The target was a DUF3892 domain-containing protein from Bacteroidota, or possibly one domain of that protein.

Target sequence: MSKSANYLISGVWKDSNDNITHVMLHLVDDGNFFDKGEKRSEPETIALLKKGNIIRTVVWEYPGWSIKSKVIYVQRAGKEYLRSEANTTTKDNLDNLISMKAFK

Its site combined strand residues (S10, W13, M24, H26, V58, W60 and W65) with loop residues (N32 to G37, Y62, P63, I98, M100 and A102 to K104), many of them aromatic. The binder was a helical miniprotein of 66 residues.

Starting binder: SKYSKEELEEAKRYLVNPPPFVLWAFSKSREDAKERAEKYLSILEGFPGQKEAKRNAKAFLEWLDQ

Co-folded model of the target and the binder:
């Protein structure tokens, strides 16, 4: 079976209105290992979804990593936004991921 | 401990809240991540307590070695 995701999101950057602007996006290899990631904009991440990539969130749950919510995009008023699949309000939801702004 | 409180707080920042993936994300390479995690673990070992940070460092190092 191939991997359950092509990319993982571990954290987000948000603007002053609490809207996601960027994500920390990790490429998943053939195994369960993923790269250290790169900061990618919301539009760039949506472009990957449009190409058919599977993107999920990832969180640390000692003693390792846990792959969680599927990431989708939605369109409102002519703009596209990243979201986790509907009705999730847990810590593994995109909106509840770690804010990367506090780190370098 | 031979390490400063500032060094302790940096180690904790990357190993407790947030979890080790922030350390991974901001490392230059797997080798850099290993060196940083090993240094932070050495710092943590110089202070009493720090159980969660120590266990996270060890688990992250094991993950890096797979």
């Amino acid at each position: 079976m191939s991997k359950s995701a092509n990319y993982l999101i571990s954290g987000v950057w948000k603007d002053s209105n609490d809207n996601i602007t960027h994500v920390m996006l990790h490429l998943v290899d053939d195994g369960n290992f993923f790269d250290k990631g790169e900061k990618r904009s919301e539009p760039e991440t949506i472009a990957l979804l449009k190409k058919g990539n599977i993107i999920r969130t990832v969180v640390w749950e000692y003693p390792g990593w846990s792959i969680k919510s599927k990431v989708i995009y939605v369109q409102r008023a002519g703009k596209e936004y990243l979201r986790s699949e509907a009705n999730t309000t847990t810590k593994d939801n995109l909106d509840n991921l770690i804010s990367m702004k506090a780190f370098k | 401990s031979k390490y400063s409180k500032e060094e302790l707080e940096e180690a904790k920042r990357y190993l407790v809240n947030p979890p080790p993936f922030v350390l991974w994300a901001f490392s230059k390479s797997r080798e850099d991540a290993k060196e940083r995690a090993e240094k932070y673990l050495s710092i943590l070992e110089g202070f009493p307590g720090q159980k969660e940070a120590k266990r996270n460092a060890k688990a992250f190092l094991e993950w890096l070695d797979q």

All structures and effects on binding described here came from computation, and none was measured. Each trial altered the best design so far and was compared with it. Mutations always refer to the binder.

Trial 1 made F21->I in helix 2, where the phenylalanine had rested against target S10, W60, W65 and I98. The variant was a better predicted binder and became the best design so far. I21 kept S10 and W65 but met target F34 in place of W60 and I98, while binder S27 lost a backbone hydrogen bond to target K36. A compact, branched side chain probably fitted among these aromatic residues more easily than another ring.

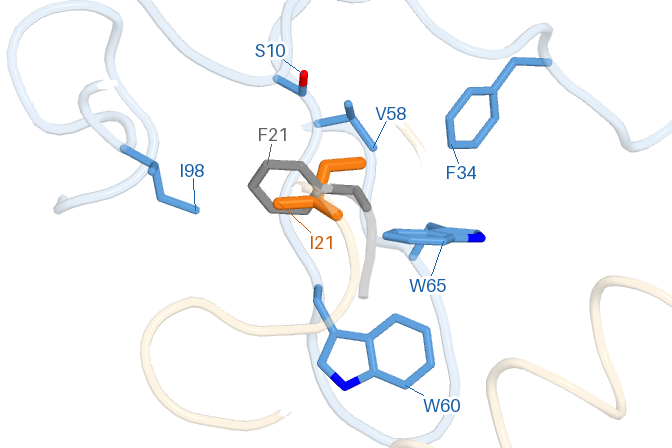
F21->I, with the old side chain in gray, the new one in orange, and target S10, F34, V58, W60, W65 and I98 in blue. The close-ups each come from a single predicted structure, whose polar contacts are dashed; the text follows the consensus of the predictions, so the two can differ.

Trial 2 introduced N17->K in helix 1, at a residue with no consistent target contact. This gave a poorer predicted binder. The lysine found no partner either, but other contacts changed. Binder V16 reached target F103, P20 reached target W65, and A25 formed a backbone hydrogen bond with target G37, whereas P19 left target W60 and V22 left target I98. Any effect was presumably indirect, through the adjacent proline-rich turn.

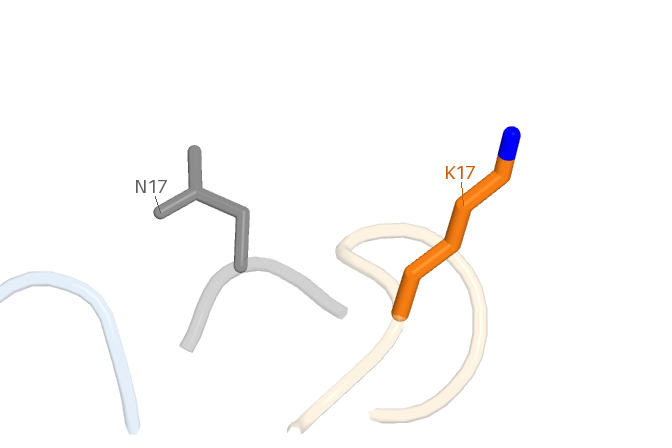
N17->K, with the old binder overlaid on the new pose and no target residue near enough to draw.

In trial 3, I21->W replaced the isoleucine lying against target S10, F34 and W65. The result was a much poorer predicted binder. W21 touched target S10, W60, W65 and I98, as the original phenylalanine had. The preference for isoleucine over phenylalanine, and especially over tryptophan, suggested limited room here.

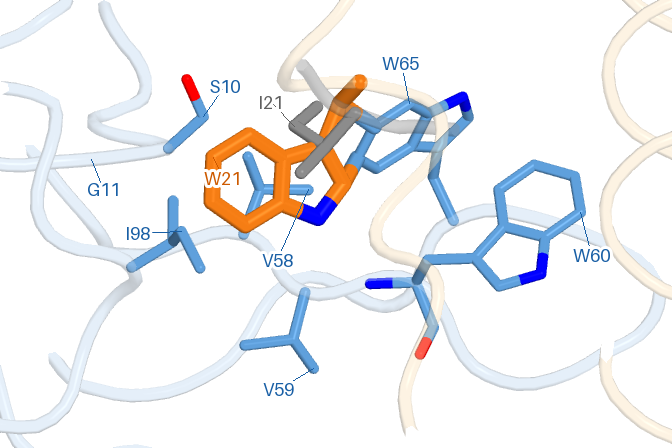
I21->W beside target S10, V58, W60, W65 and I98.

Trial 4 combined F26->H + R30->K + R55->E. F26, in helix 2, had packed against target M24, M100, F103 and K104, R30 in helix 3 against target F33, and R55 in helix 4 against target Y62. Together the mutations made a poorer predicted binder. H26 lost M24, K30 only grazed F33, and E55 stayed on Y62. A polar ring in a largely hydrophobic patch was a plausible cost, although the three changes were not separated.

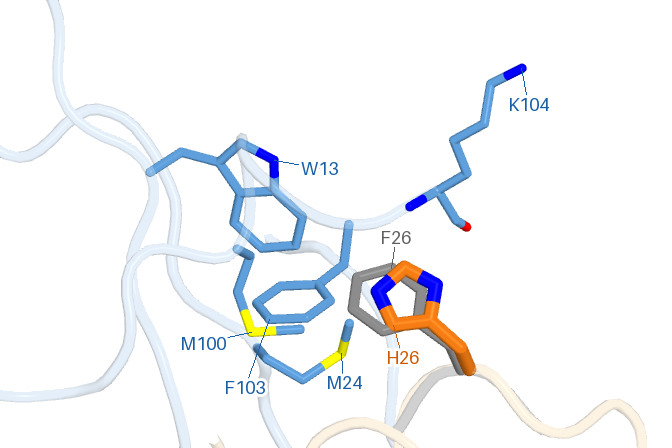
F26->H with target W13, M24, M100, F103 and K104.

Trial 5 tested P18->H in the loop before helix 2, where the proline had contacted target I98 and F103. The variant was about as good a predicted binder and was not adopted. H18 retained only F103, and the backbone hydrogen bond between binder A25 and target G37 appeared. Either the changes offset each other or the I98 contact mattered little.

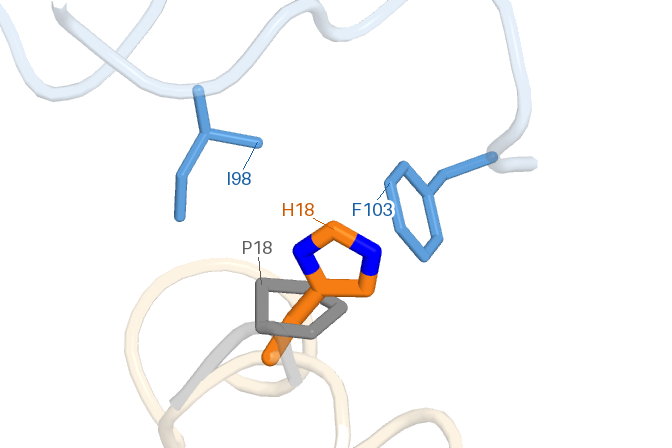
P18->H near target I98 and F103.

Trial 6 made K28->E in the loop after helix 2, where the lysine had just brushed target K36. It yielded neither a better nor a poorer predicted binder, and K28 was kept. Glutamate might have been expected to attract K36, but its contact was equally marginal, probably too loose for charge to matter.

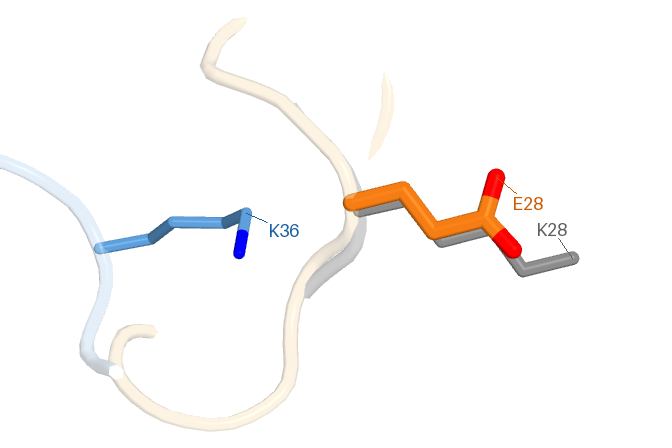
K28->E and target K36.

Trial 7 joined N17->K + R30->K + A59->G. N17 had no regular partner, R30 lay on target F33, and A59 in helix 4 sat against target W60, Y62 and P63. This design was a poorer predicted binder. K17 remained unpaired and K30 held F33, while G59 only skimmed W60 and P63. Glycine removed a packing methyl group and may have loosened the helix, but N17->K had been unfavorable alone and could account for the result.

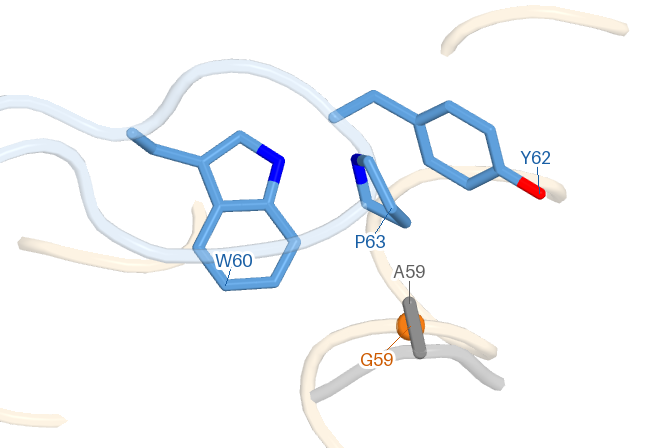
A59->G facing target W60, Y62 and P63.

Trial 8 comprised I21->V + A25->L + S29->Q. I21 had contacted target S10, F34 and W65, A25 in helix 2 had rested on target M24, and loop residue S29 had been at the fringe of target K36. A far poorer predicted binder resulted. The complex could not be modelled reliably, so no new contacts could be assigned. Crowding by leucine or underfilling by valine was possible, but neither was established.

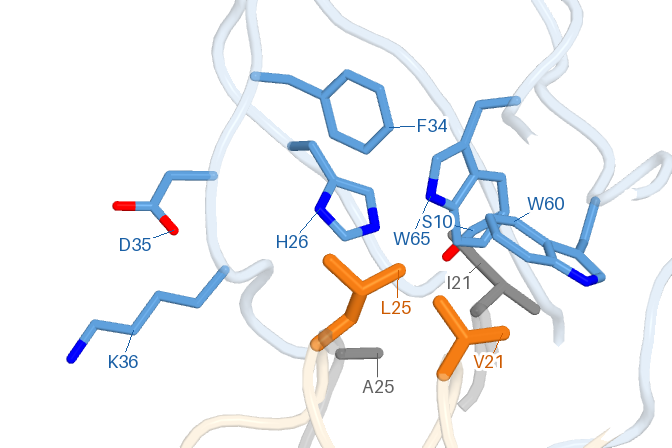
I21->V + A25->L with target S10, H26, F34, K36, W60 and W65.

Trial 9 made the single mutation F26->L, at the ring contacting target M24, M100, F103 and K104. The variant was a markedly poorer predicted binder. Leucine reached only F103, and binder P18, P19 and V22 lost target F103, W60 and I98, respectively. Hydrophobicity alone seemed insufficient: the broad phenyl ring probably spanned the patch and steadied nearby contacts.

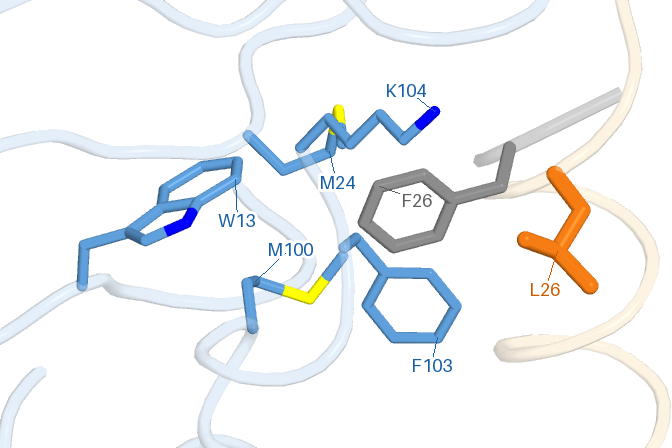
F26->L alongside target W13, M24, M100, F103 and K104.

Trial 10 applied R13->I + A25->G + L64->F. R13 in helix 1 had hydrogen-bonded to the backbone of target A102 and packed on target F103, A25 had touched target M24, and L64 in helix 4 had no persistent contact. The combination was a much poorer predicted binder. I13 kept F103 without the hydrogen bond, and G25 lay only loosely against target M24, H26 and G37. F64 gained target F33, I21 gained target V59, and W24 packed on target H26 and formed a backbone hydrogen bond with G37. These additions apparently could not offset losing the arginine, the alanine methyl, or both.

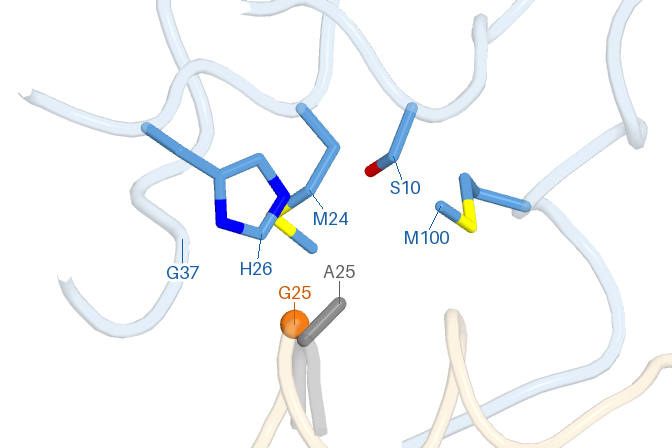
A25->G with target S10, M24, H26, G37 and M100.

In trial 11 the mutations were A25->E + R55->Y + N56->I. A25 had contacted target M24 and R55 target Y62, while N56 in helix 4 had both packed against and hydrogen-bonded to target W60. They produced a far poorer predicted binder. E25 lay against target M24 and M100, Y55 remained on Y62, and I56 scarcely reached W60. Binder residues 24, 25 and 27 gained backbone hydrogen bonds to target K36, but P18, P19 and V22 lost target F103, W60 and I98, respectively. A charge placed against methionines and the missing N56 hydrogen bond were both likely liabilities.

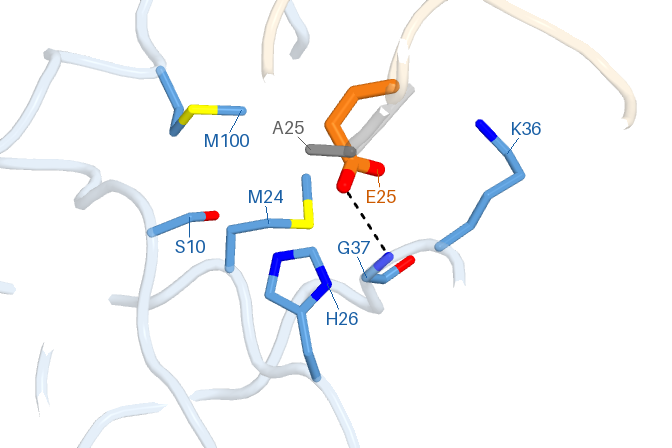
A25->E amid target S10, M24, H26, K36, G37 and M100.

Trial 12 introduced S27->E just after helix 2, where serine had made only glancing contact with target K36. This was a substantially poorer predicted binder. The pose shifted, placing E27 on target M100. Binder V22 moved onto target W60 and W65, L23 replaced I21 at target S10, and P18 and P20 lost target F103 and W60, respectively. Despite its slight contact, the serine may have helped set the position of helix 2.

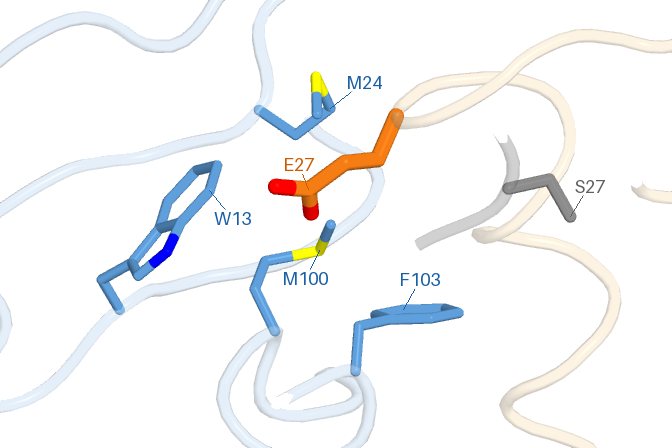
S27->E, with the old binder overlaid on the new pose, near target W13, M24, M100 and F103.

Trial 13 made S29->E, at another loop serine that had grazed target K36. The mutation gave a poorer predicted binder. E29 likewise only grazed K36, and the contacts did not explain the decline.

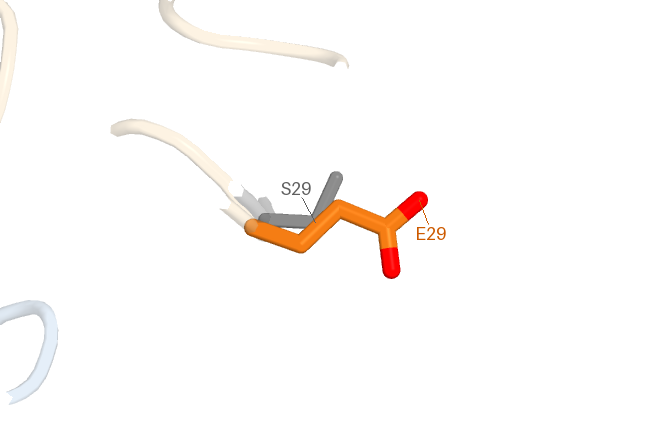
S29->E, with no target residue close enough to show.

Trial 14 combined R13->I + F26->W + N56->M. R13 had engaged target A102 and F103, F26 had covered target M24, M100, F103 and K104, and N56 had hydrogen-bonded to target W60. The design was a far poorer predicted binder, with no dependable model of the complex. Two hydrogen-bonding side chains had been removed and a closely packed ring enlarged, and any of these changes could have been responsible.

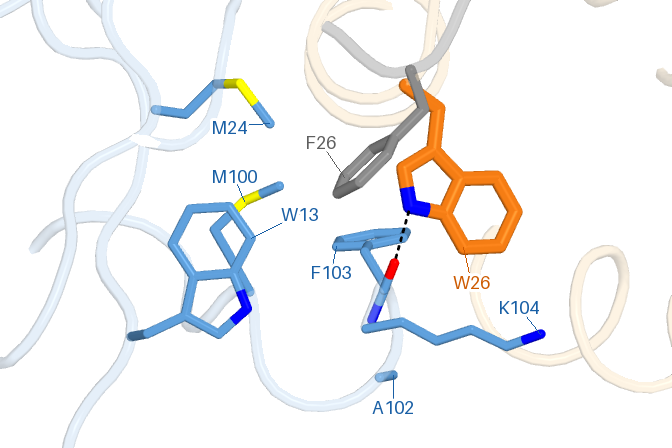
F26->W with target W13, M24, M100, A102, F103 and K104.

Trial 15 tested V22->I + A25->Q + S27->W. V22 in helix 2 had packed against target I98 and F103, A25 against target M24, and S27 had brushed target K36. A much poorer predicted binder emerged. I22 exchanged I98 for target M100, while Q25 and W27 kept their predecessors' partners. Binder I21 lost target S10, and W24 lost both target F33 and its hydrogen bond to the backbone of target F34. The added bulk may collectively have kept helix 2 from seating properly.

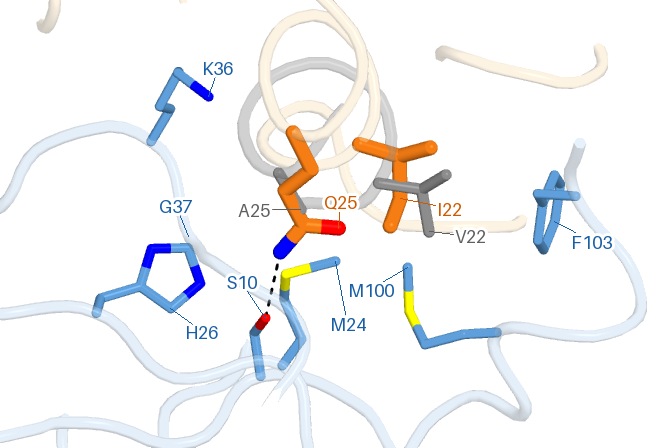
A25->Q + V22->I with target S10, M24, H26, K36, G37, M100 and F103.

Trial 16 consisted of S27->A + K28->L + R36->I. S27 and K28 had lightly touched target K36, and R36 in helix 3 had lightly touched target K104. The variant was a considerably poorer predicted binder, and its placement on the target was uncertain. Such marginal contacts did not explain the loss, though replacing three polar residues with nonpolar ones may have disturbed the binder's own shape.

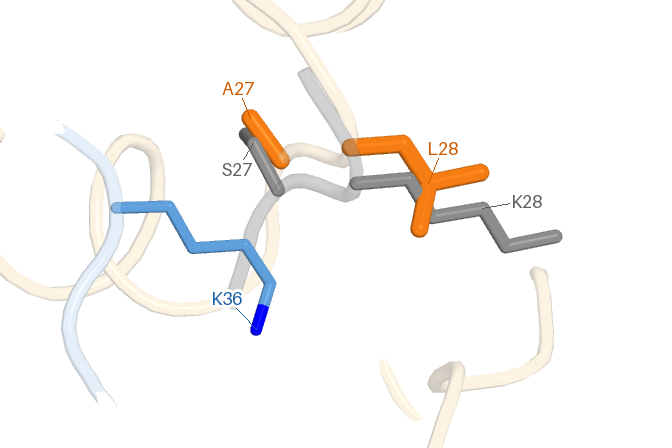
S27->A + K28->L beside target K36.

Trial 17 brought together P18->Q + R30->K + G46->K. P18 had contacted target I98 and F103, R30 had lain on target F33, and G46 in helix 3 had no lasting target contact. This was a far better predicted binder, and all three mutations were carried forward. Q18 touched only F103, K30 barely reached F33, and K46 had no partner. Binder A25 gained the backbone hydrogen bond with target G37, but that bond had also appeared in trials 2 and 5 without improvement. The contacts therefore did not explain the gain. Replacing a helical glycine may have stabilized the binder, although no mutation could be credited individually.

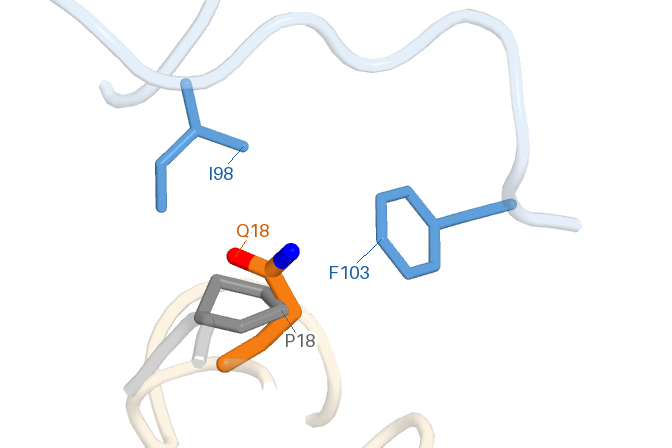
P18->Q next to target I98 and F103.

Trial 18 made A25->N, where alanine had packed on target M24 and shared a backbone hydrogen bond with target G37. The outcome was a much poorer predicted binder. N25 hydrogen-bonded to target S10 and H26 and touched M24 and M100. Its backbone bonded to target K36 instead of G37, as did that of binder S27 now, and K30 settled on target F33. However, binder R13 lost its bond to target A102, and Y14 lost target F103 and its bond to the K104 backbone. The larger side chain probably gained local contacts at the cost of displacing helix 1.

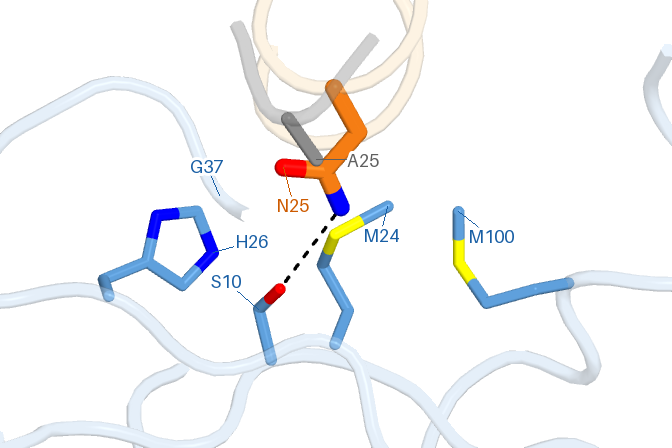
A25->N among target S10, M24, H26, G37 and M100.

Trial 19 made S27->P at the serine bordering target K36. It was a far poorer predicted binder. P27 still only brushed K36, and binder Q18 gained target I98. V22 lost I98, and R13 and Y14 lost their hydrogen bonds to the backbones of target A102 and K104. As with glutamate here, the effects spread well beyond the mutation, suggesting that serine supported a particular loop geometry.

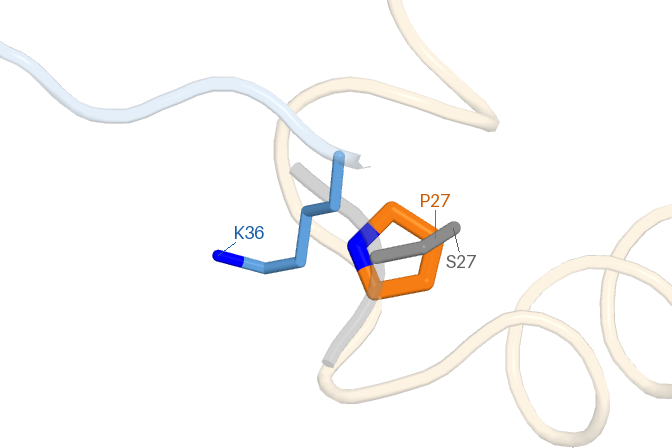
S27->P and target K36.

The best design overall came from trial 17 and carried P18->Q + F21->I + R30->K + G46->K. It was a far better predicted binder than the starting design, and its interface was modelled with confidence.

Final binder: SKYSKEELEEAKRYLVNQPPIVLWAFSKSKEDAKERAEKYLSILEKFPGQKEAKRNAKAFLEWLDQ

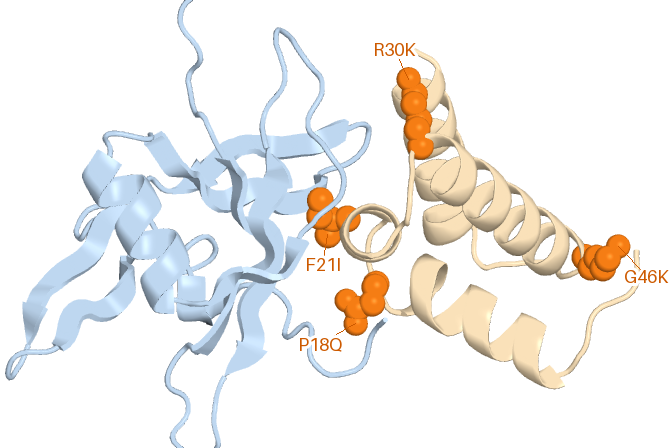
The final complex, with the target in pale blue, the binder in pale orange, and side chains that differ from the start as orange spheres.

For this target, the predictions favored a closely fitted helix 2. Binder position 21 preferred isoleucine to an aromatic ring against target S10, F34 and W65. Position 26 preferred phenylalanine over target W13, M24, M100, F103 and K104. Position 25 favored alanine against target M24, with its backbone near G37, and every design with a larger residue or glycine there fared much worse. Serine was favored at 27 and, less strongly, at 29. Binder W24 was never varied, but it packed on target F33 to K36 and W65 and hydrogen-bonded to the F34 and D35 backbones.

On one flank, binder R13 and Y14 packed on target F103 and bonded to the neighboring backbone, with V22 supplying further hydrophobic contact. On the other, N56 hydrogen-bonded to target W60, while P19, P20, R55, A59, F60 and W63 covered the aromatic surface of target F33, F34, W60, Y62 and W65. These residues were changed only in combination or not at all, so their individual importance remained uncertain. Positions 18 and 28 tolerated some substitution. The predictions argued against tryptophan at 21, leucine at 26, added bulk at 25, glutamate or proline at 27, glutamate at 29 and lysine at 17, and against gaining local hydrogen bonds at the expense of the wider fit.